# Fitting a helical minibinder to a predicted kinase

A protein surface that mixes hydrocarbon with charge poses a double problem: a binder must shield the nonpolar side chains from water without burying charged groups that lack a partner. The target here, a predicted kinase from Thermodesulforhabdus norvegica (possibly a single domain of it), presents such a site, built mostly from helices.

Target sequence: MKGKEFVLMIGLPRSGKSTYVDRFLSEYQLVCPDDIRKGLGVKHDRRLEPFVWAVVEAQLRALMERGRPVVLDATNTVNQARSKWIGLAKDYGYEVRLVWIDTPLSVCLDRAKQDGFPESVLLRMYHQLKKEPPDESCSLYKLERIPYESGTPDDGSGESRGDCAQLD

Starting minibinder, 78 residues: SLRERILFLLRIMAKINPRLARRIKDFIEEAEANGKSIDDDNQDFDSFLSTLIKEDVGDDDKKFLEAMRDFYRFKRNQ

Folding the sequences together gives this model.
């Protein structure tokens, strides 16, 4: 039985975050900024980003008020954003788990070439994450770092949901 | 269309508060039955959402309604 647990995904665009969510977190209520962008009919309209994130936050709060297990499928490469979502979940009495899909930059770049994802956005997020990685000793959450192993069945070959801030 | 985008937001809301989502959808459908599209007429739908925000709905549902209204206002002013 799933209790009050919030899973915060962390990973570069094309790291395999959404594949991981689909395979291992199917029982969690999915909150995905990229799905919201698609549904609002935006691709690269920065003027709509505040509305995307307002919907994300509203959805998270409503689900957590009802005690639902929730996963936020976004890149979360900026510590300030991670801290906001962790704090929100703790305010509702949630247990927090960070799942970091630690796929190397080179693999993510190769995948981005195949589907046309902008390298400049991916590099910016790489540098954000490298500058402020998740604190591995923090008591507010459990951290799971998922390493990339060459030759394992690929779970990140295609489209990534949750690349909320990677496109302008 | 703006109508399609509002209906998308209502599908998200319906998974959480189906009664509230139904009320908003009913308003849209009733307006359309009277020849008024939310794509064309901004005051009735805006006023309706504002009324819902003032009602005795939960604080988190209010935040969702506010996000929807702000999106509607932004798109209408383009």

Every structure and binding outcome below comes from computational prediction rather than measurement.

Initially, binder helix 1 runs from target I36 and L40 to target R66, while helix 4 lies along target F51, A58 and R61. Each round mutates the best binder so far, called the reference, and is judged against it.

## Round 1: F8Y and K63Y

The predicted binding verdict on F8Y with K63Y is a worsening. Binder F8 ordinarily rests on target I36, G39 and L40, and binder K63 on target R61. A hydroxyl may suit the nonpolar patch poorly, but the variant has no reliable pose, and either mutation could be responsible.

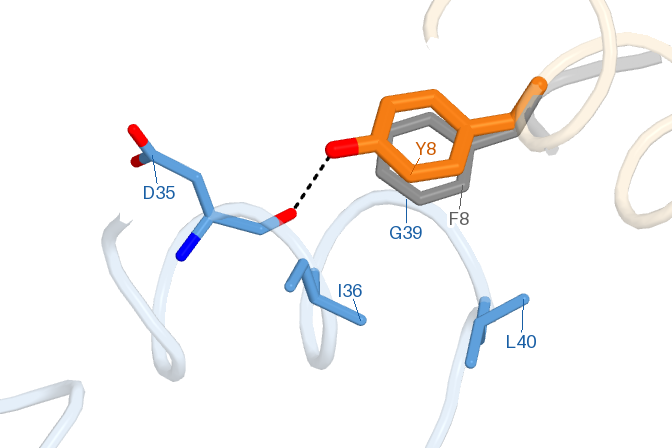
F8Y beside target D35, I36, G39 and L40, with the old side chain gray, the new one orange and target residues blue. The close-ups each come from a single predicted structure, whose polar contacts are dashed; only those that persist from model to model count as bonds in the text.

## Round 2: I12L and I16N

With I12L and I16N, the binder's modelled hold loosens. Binder L12 still meets target Q59. Binder I16 touches target Q59, A62, L63 and R66 and makes a backbone hydrogen bond to R66, whereas asparagine retains only A62. Lost nonpolar coverage is a plausible cause.

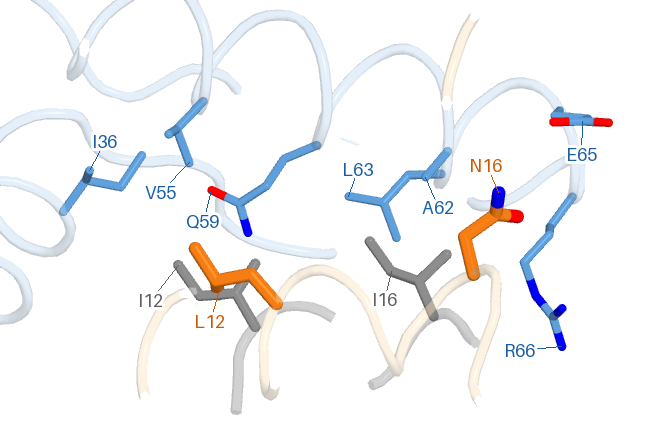
I16N and I12L with target Q59, A62, L63 and R66.

## Round 3: F8T and I16Y

The expected effect of F8T and I16Y is much weaker binding. No dependable pose emerges, although threonine is probably too small to cover target I36 and L40 as phenylalanine does.

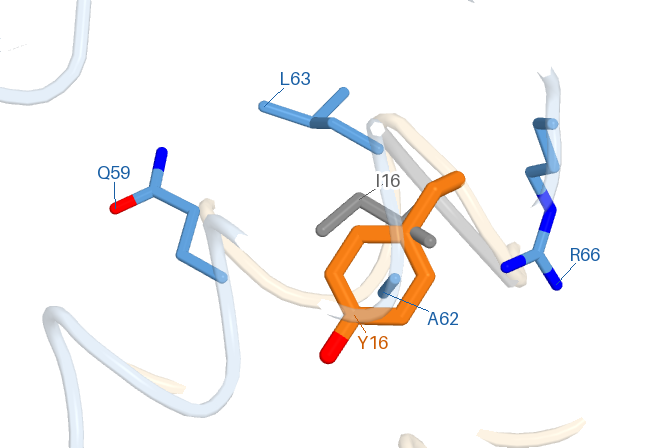
I16Y, overlaid on the earlier pose, near target Q59, A62, L63 and R66.

## Round 4: F8L and D60Q

For F8L with D60Q, the computed verdict is much worse binding. Binder D60 touches target R61, hydrogen-bonds to target Y92 and lies near the like charge of target E65. Glutamine removes that charge, so losing the binder's F8 ring is a reasonable suspect, but the uncertain pose cannot confirm it.

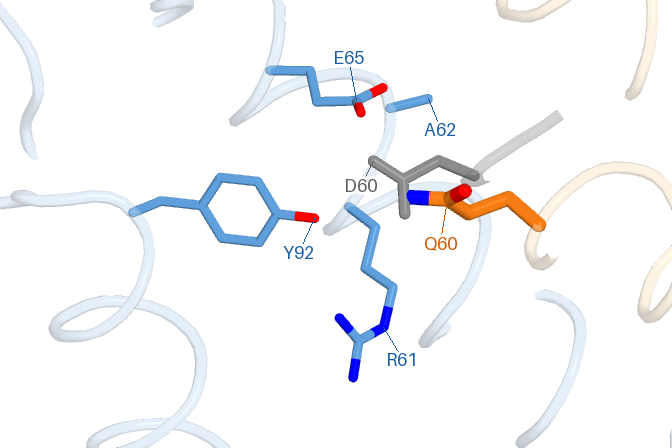
D60Q among target R61, A62, E65 and Y92.

## Round 5: I16T and N17Y

With I16T and N17Y, the predicted hold slackens. Threonine offers less hydrocarbon to target A62 and L63, while tyrosine enlarges a binder loop residue that only grazes target R66. Their new contacts cannot be assigned.

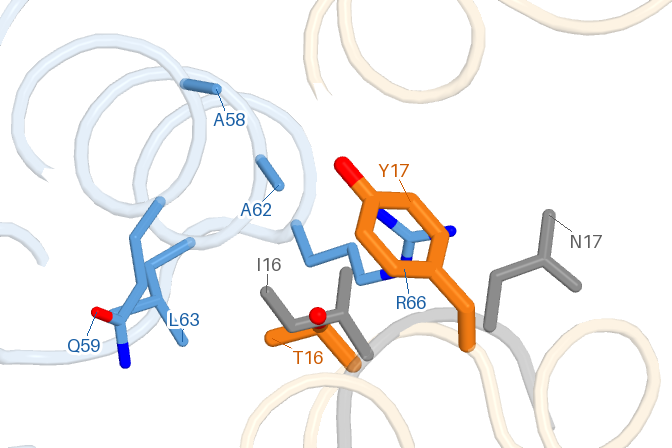
I16T and N17Y near target A62, L63 and R66.

## Round 6: R5L, D61E and F64E

R5L, D61E and F64E are expected to weaken binding greatly. Leucine cannot reproduce the hydrogen bond from the binder's R5 side chain to the target L40 backbone, and F64E puts charge where a ring meets target V55 and A58. Binder D61 merely brushes target R66, so it probably matters less, though the variant's placement is unresolved.

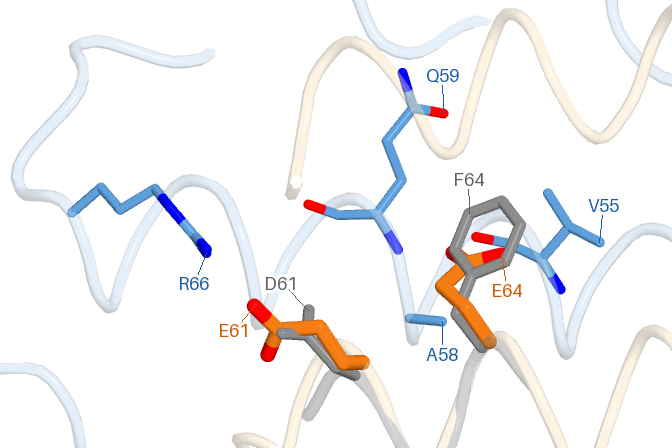
F64E and D61E, overlaid on the earlier pose, with target V55, A58, Q59 and R66.

## Round 7: F71E and F74Y

The modelled verdict on F71E with F74Y is a steep decline. Both original rings contact target F51, with binder F71 also reaching target L40 and binder F74 reaching target R47 and L48. No trustworthy pose results, perhaps because a carboxylate is costly to bury against leucine and phenylalanine.

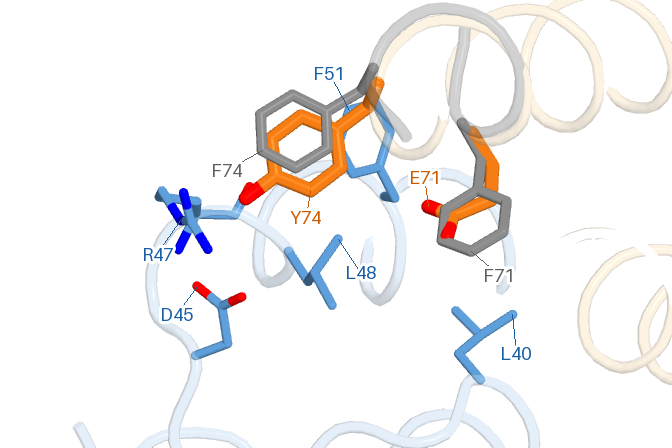
F71E and F74Y, overlaid on the earlier pose, by target L40, R47, L48 and F51.

## Round 8: F8A, F74L and K75R

With F8A, F74L and K75R, the computed hold loosens sharply. Binder K75 has no lasting contact, which points toward the two lost rings, particularly the one covering target I36 and L40. The pose is again uncertain, and the starting design remains the reference.

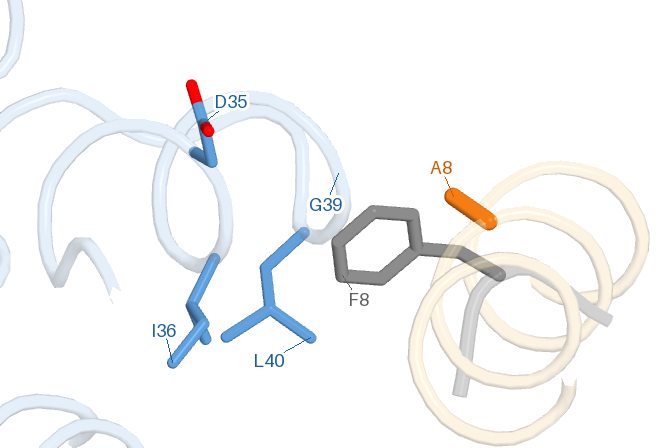
F8A opposite target D35, I36, G39 and L40.

## Round 9: I16F and D59E

The predicted effect of I16F and D59E is much stronger binding, and both enter the reference. Binder F16 lies against target A62 and R66 and keeps the backbone hydrogen bond, though contacts with target Q59 and L63 lapse. Binder position 59 has no steady partner before or after. A flat ring may fit the arginine better, but the contacts alone do not explain so large a gain.

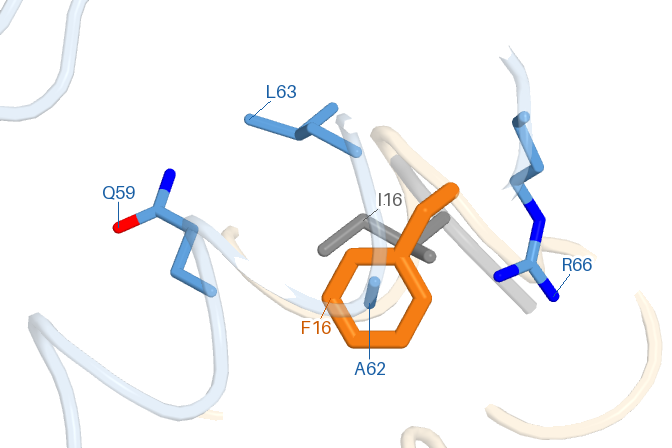
I16F beside target Q59, A62, L63 and R66.

## Round 10: L9G and F16R

For L9G with F16R, predicted binding worsens greatly. Glycine scarcely reaches target L40 and V55, which binder L9 covers. Binder R16 meets target R61 and A62 but loses target R66, possibly through charge repulsion. The whole binder shifts, giving up hydrogen bonds to target R68 and Y92.

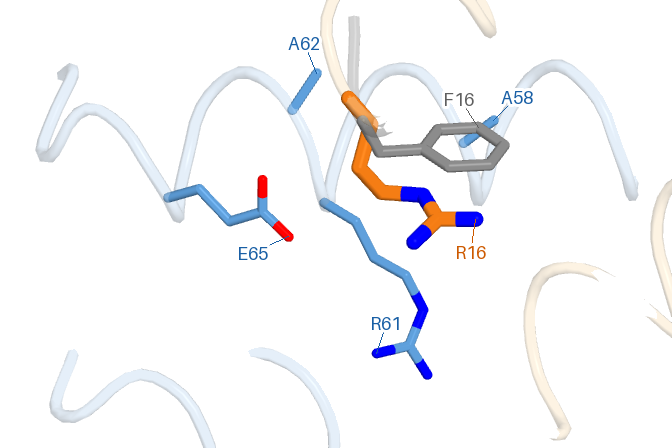
F16R near target A58, R61, A62 and E65, with the old binder overlaid on the new pose.

## Round 11: A67H, F74Y and Q78R

With A67H, F74Y and Q78R, the modelled hold becomes far looser. Binder H67 engages target F51 and A54 more fully than alanine. Binder Y74 hydrogen-bonds to target D45 but leaves target R47 and F51, while Q78R forfeits the glutamine's bond to that aspartate. Binder R5 also loses its backbone partner, by now target G39. These losses apparently outweigh the gains.

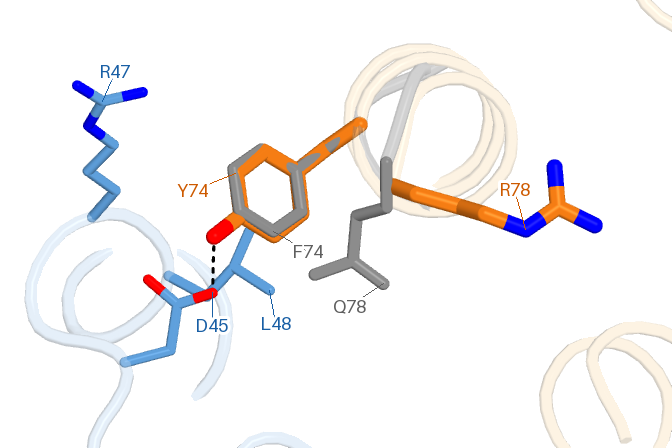
F74Y and Q78R near target D45, R47 and L48, with the old binder overlaid on the new pose.

## Round 12: P18L and K63E

P18L and K63E are expected to make binding neither stronger nor weaker, and are not retained. Binder position 18 stays out of steady contact. Binder E63 forms a salt bridge with target R61 where lysine simply lay alongside, but the cost of shedding water may cancel the attraction.

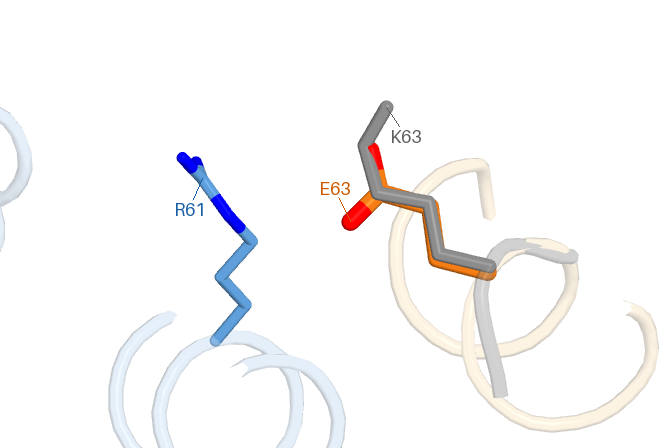
K63E next to target R61.

## Round 13: R5W and L9M

The computed verdict on R5W with L9M is far poorer binding. Both original residues touch target L40, and the arginine bonds to the target G39 backbone. Tryptophan may be too bulky here, although no credible pose is available to show it.

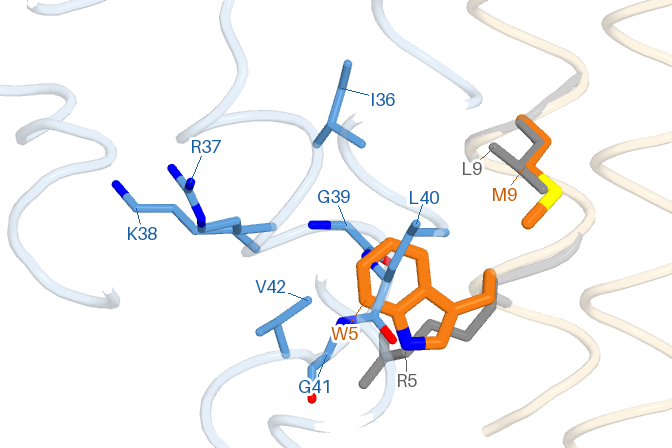
R5W and L9M, overlaid on the earlier pose, along target I36 through V42.

## Round 14: F8Y and F16V

With F8Y and F16V, the predicted hold weakens severely. Valine removes the ring from target A62 and R66, and tyrosine again brings a hydroxyl toward target I36 and L40. The binder cannot be placed with confidence, and both mutations may contribute.

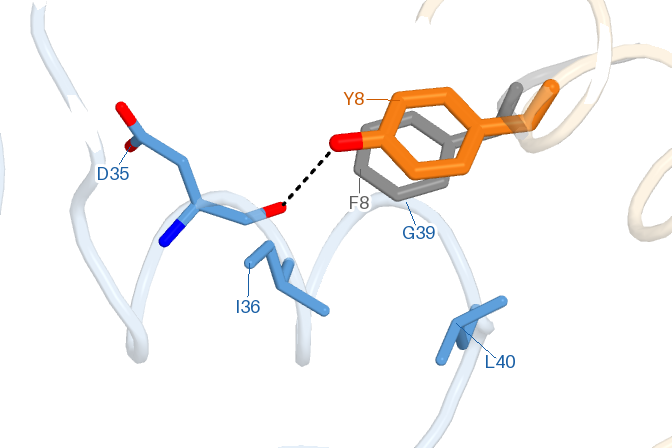
F8Y with target D35, I36, G39 and L40.

## Round 15: D60V, K63M and M68I

The expected effect of D60V, K63M and M68I is stronger binding, and all three join the reference. Binder V60 contacts target R61 and A62, giving up the bond to target Y92 but escaping the repulsion of target E65. Binder M63 extends beyond target R61 to E57 and A58, while binder position 68 remains without a stable contact.

Elsewhere, binder F16 gains target L63 and binder D70 gains target F51, whereas binder L9 leaves target V55 and hydrogen bonds to target G39 and R68 disappear. Nonpolar packing and charge relief plausibly outweigh those losses.

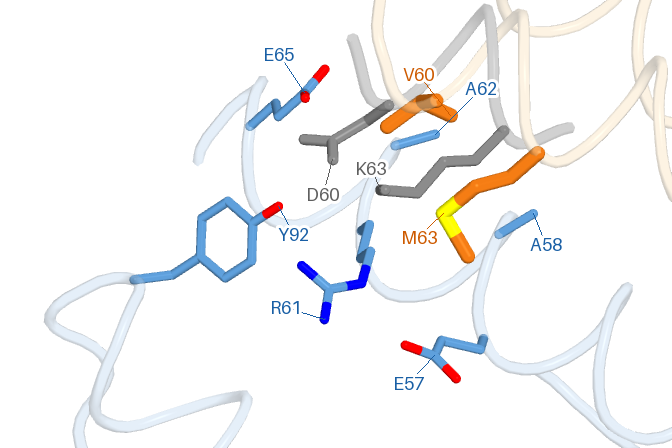
D60V and K63M among target E57, A58, R61, A62, E65 and Y92.

## Round 16: R5S and A67I

For R5S with A67I, the predicted verdict is improved binding, and the pair is carried forward. Binder S5 keeps the contact with target L40, drops target G41 and restores the hydrogen bond to the target G39 backbone. Binder I67 settles against target A54 and V55, which alanine hardly reaches. Either change could account for the gain.

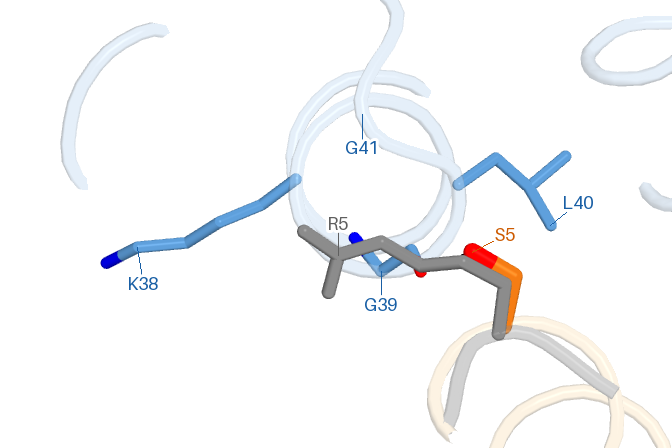
R5S beside target K38, G39, L40 and G41.

## Round 17: V60W and F74E

With V60W and F74E, the modelled hold is essentially unchanged, so the reference stands. Binder W60 keeps target A62 and trades target R61 for packing and a backbone hydrogen bond at target A58. Binder E74 retains target L48 and F51 but loses R47, and binder M63, F64 and I67 lose target E57, Q59 and V55, respectively. Gains and losses may cancel, or both positions may be tolerant.

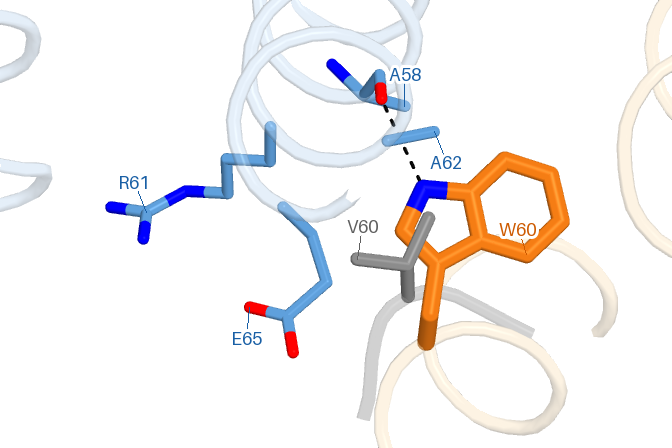
V60W near target A58, R61, A62 and E65.

## The resulting design and the target's preferences

The best design comes from round 16 and is predicted to bind far better than the start. It carries R5S, I16F, D59E, D60V, K63M, A67I and M68I.

Final sequence: SLRESILFLLRIMAKFNPRLARRIKDFIEEAEANGKSIDDDNQDFDSFLSTLIKEDVGEVDKMFLEIIRDFYRFKRNQ

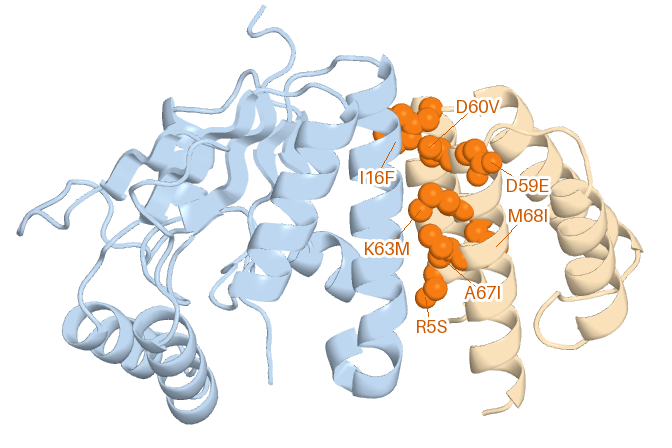
The final complex, with the target pale blue, the binder pale orange and side chains that differ from the start as orange spheres.

Because mutations always arrive together, preferences at single positions are inferences. On binder helix 1, the predictions favor phenylalanine at 8, over target I36, G39 and L40, and at 16, against target A62, L63 and R66. Binder L9 and I12 supply aliphatic packing between them, and serine at 5 suits the target G39 backbone.

On helix 4, they favor uncharged, nonpolar side chains at 60, 63 and 67, facing the target from A54 to A62. Binder F64 covers target A58 and Q59, and binder F71 covers target L40, L48 and F51. Binder F74 adjoins that patch, although its ring may be dispensable.

The predictions disfavor variants that replace binder F8, even with tyrosine, put small or polar residues at 16, strip the side chain from 9, place tryptophan at 5, or introduce charge at 64 or 71. An added salt bridge or hydrogen bond does not reliably help, and the modelled gains mostly accompany nonpolar side chains fitted against the target's helices.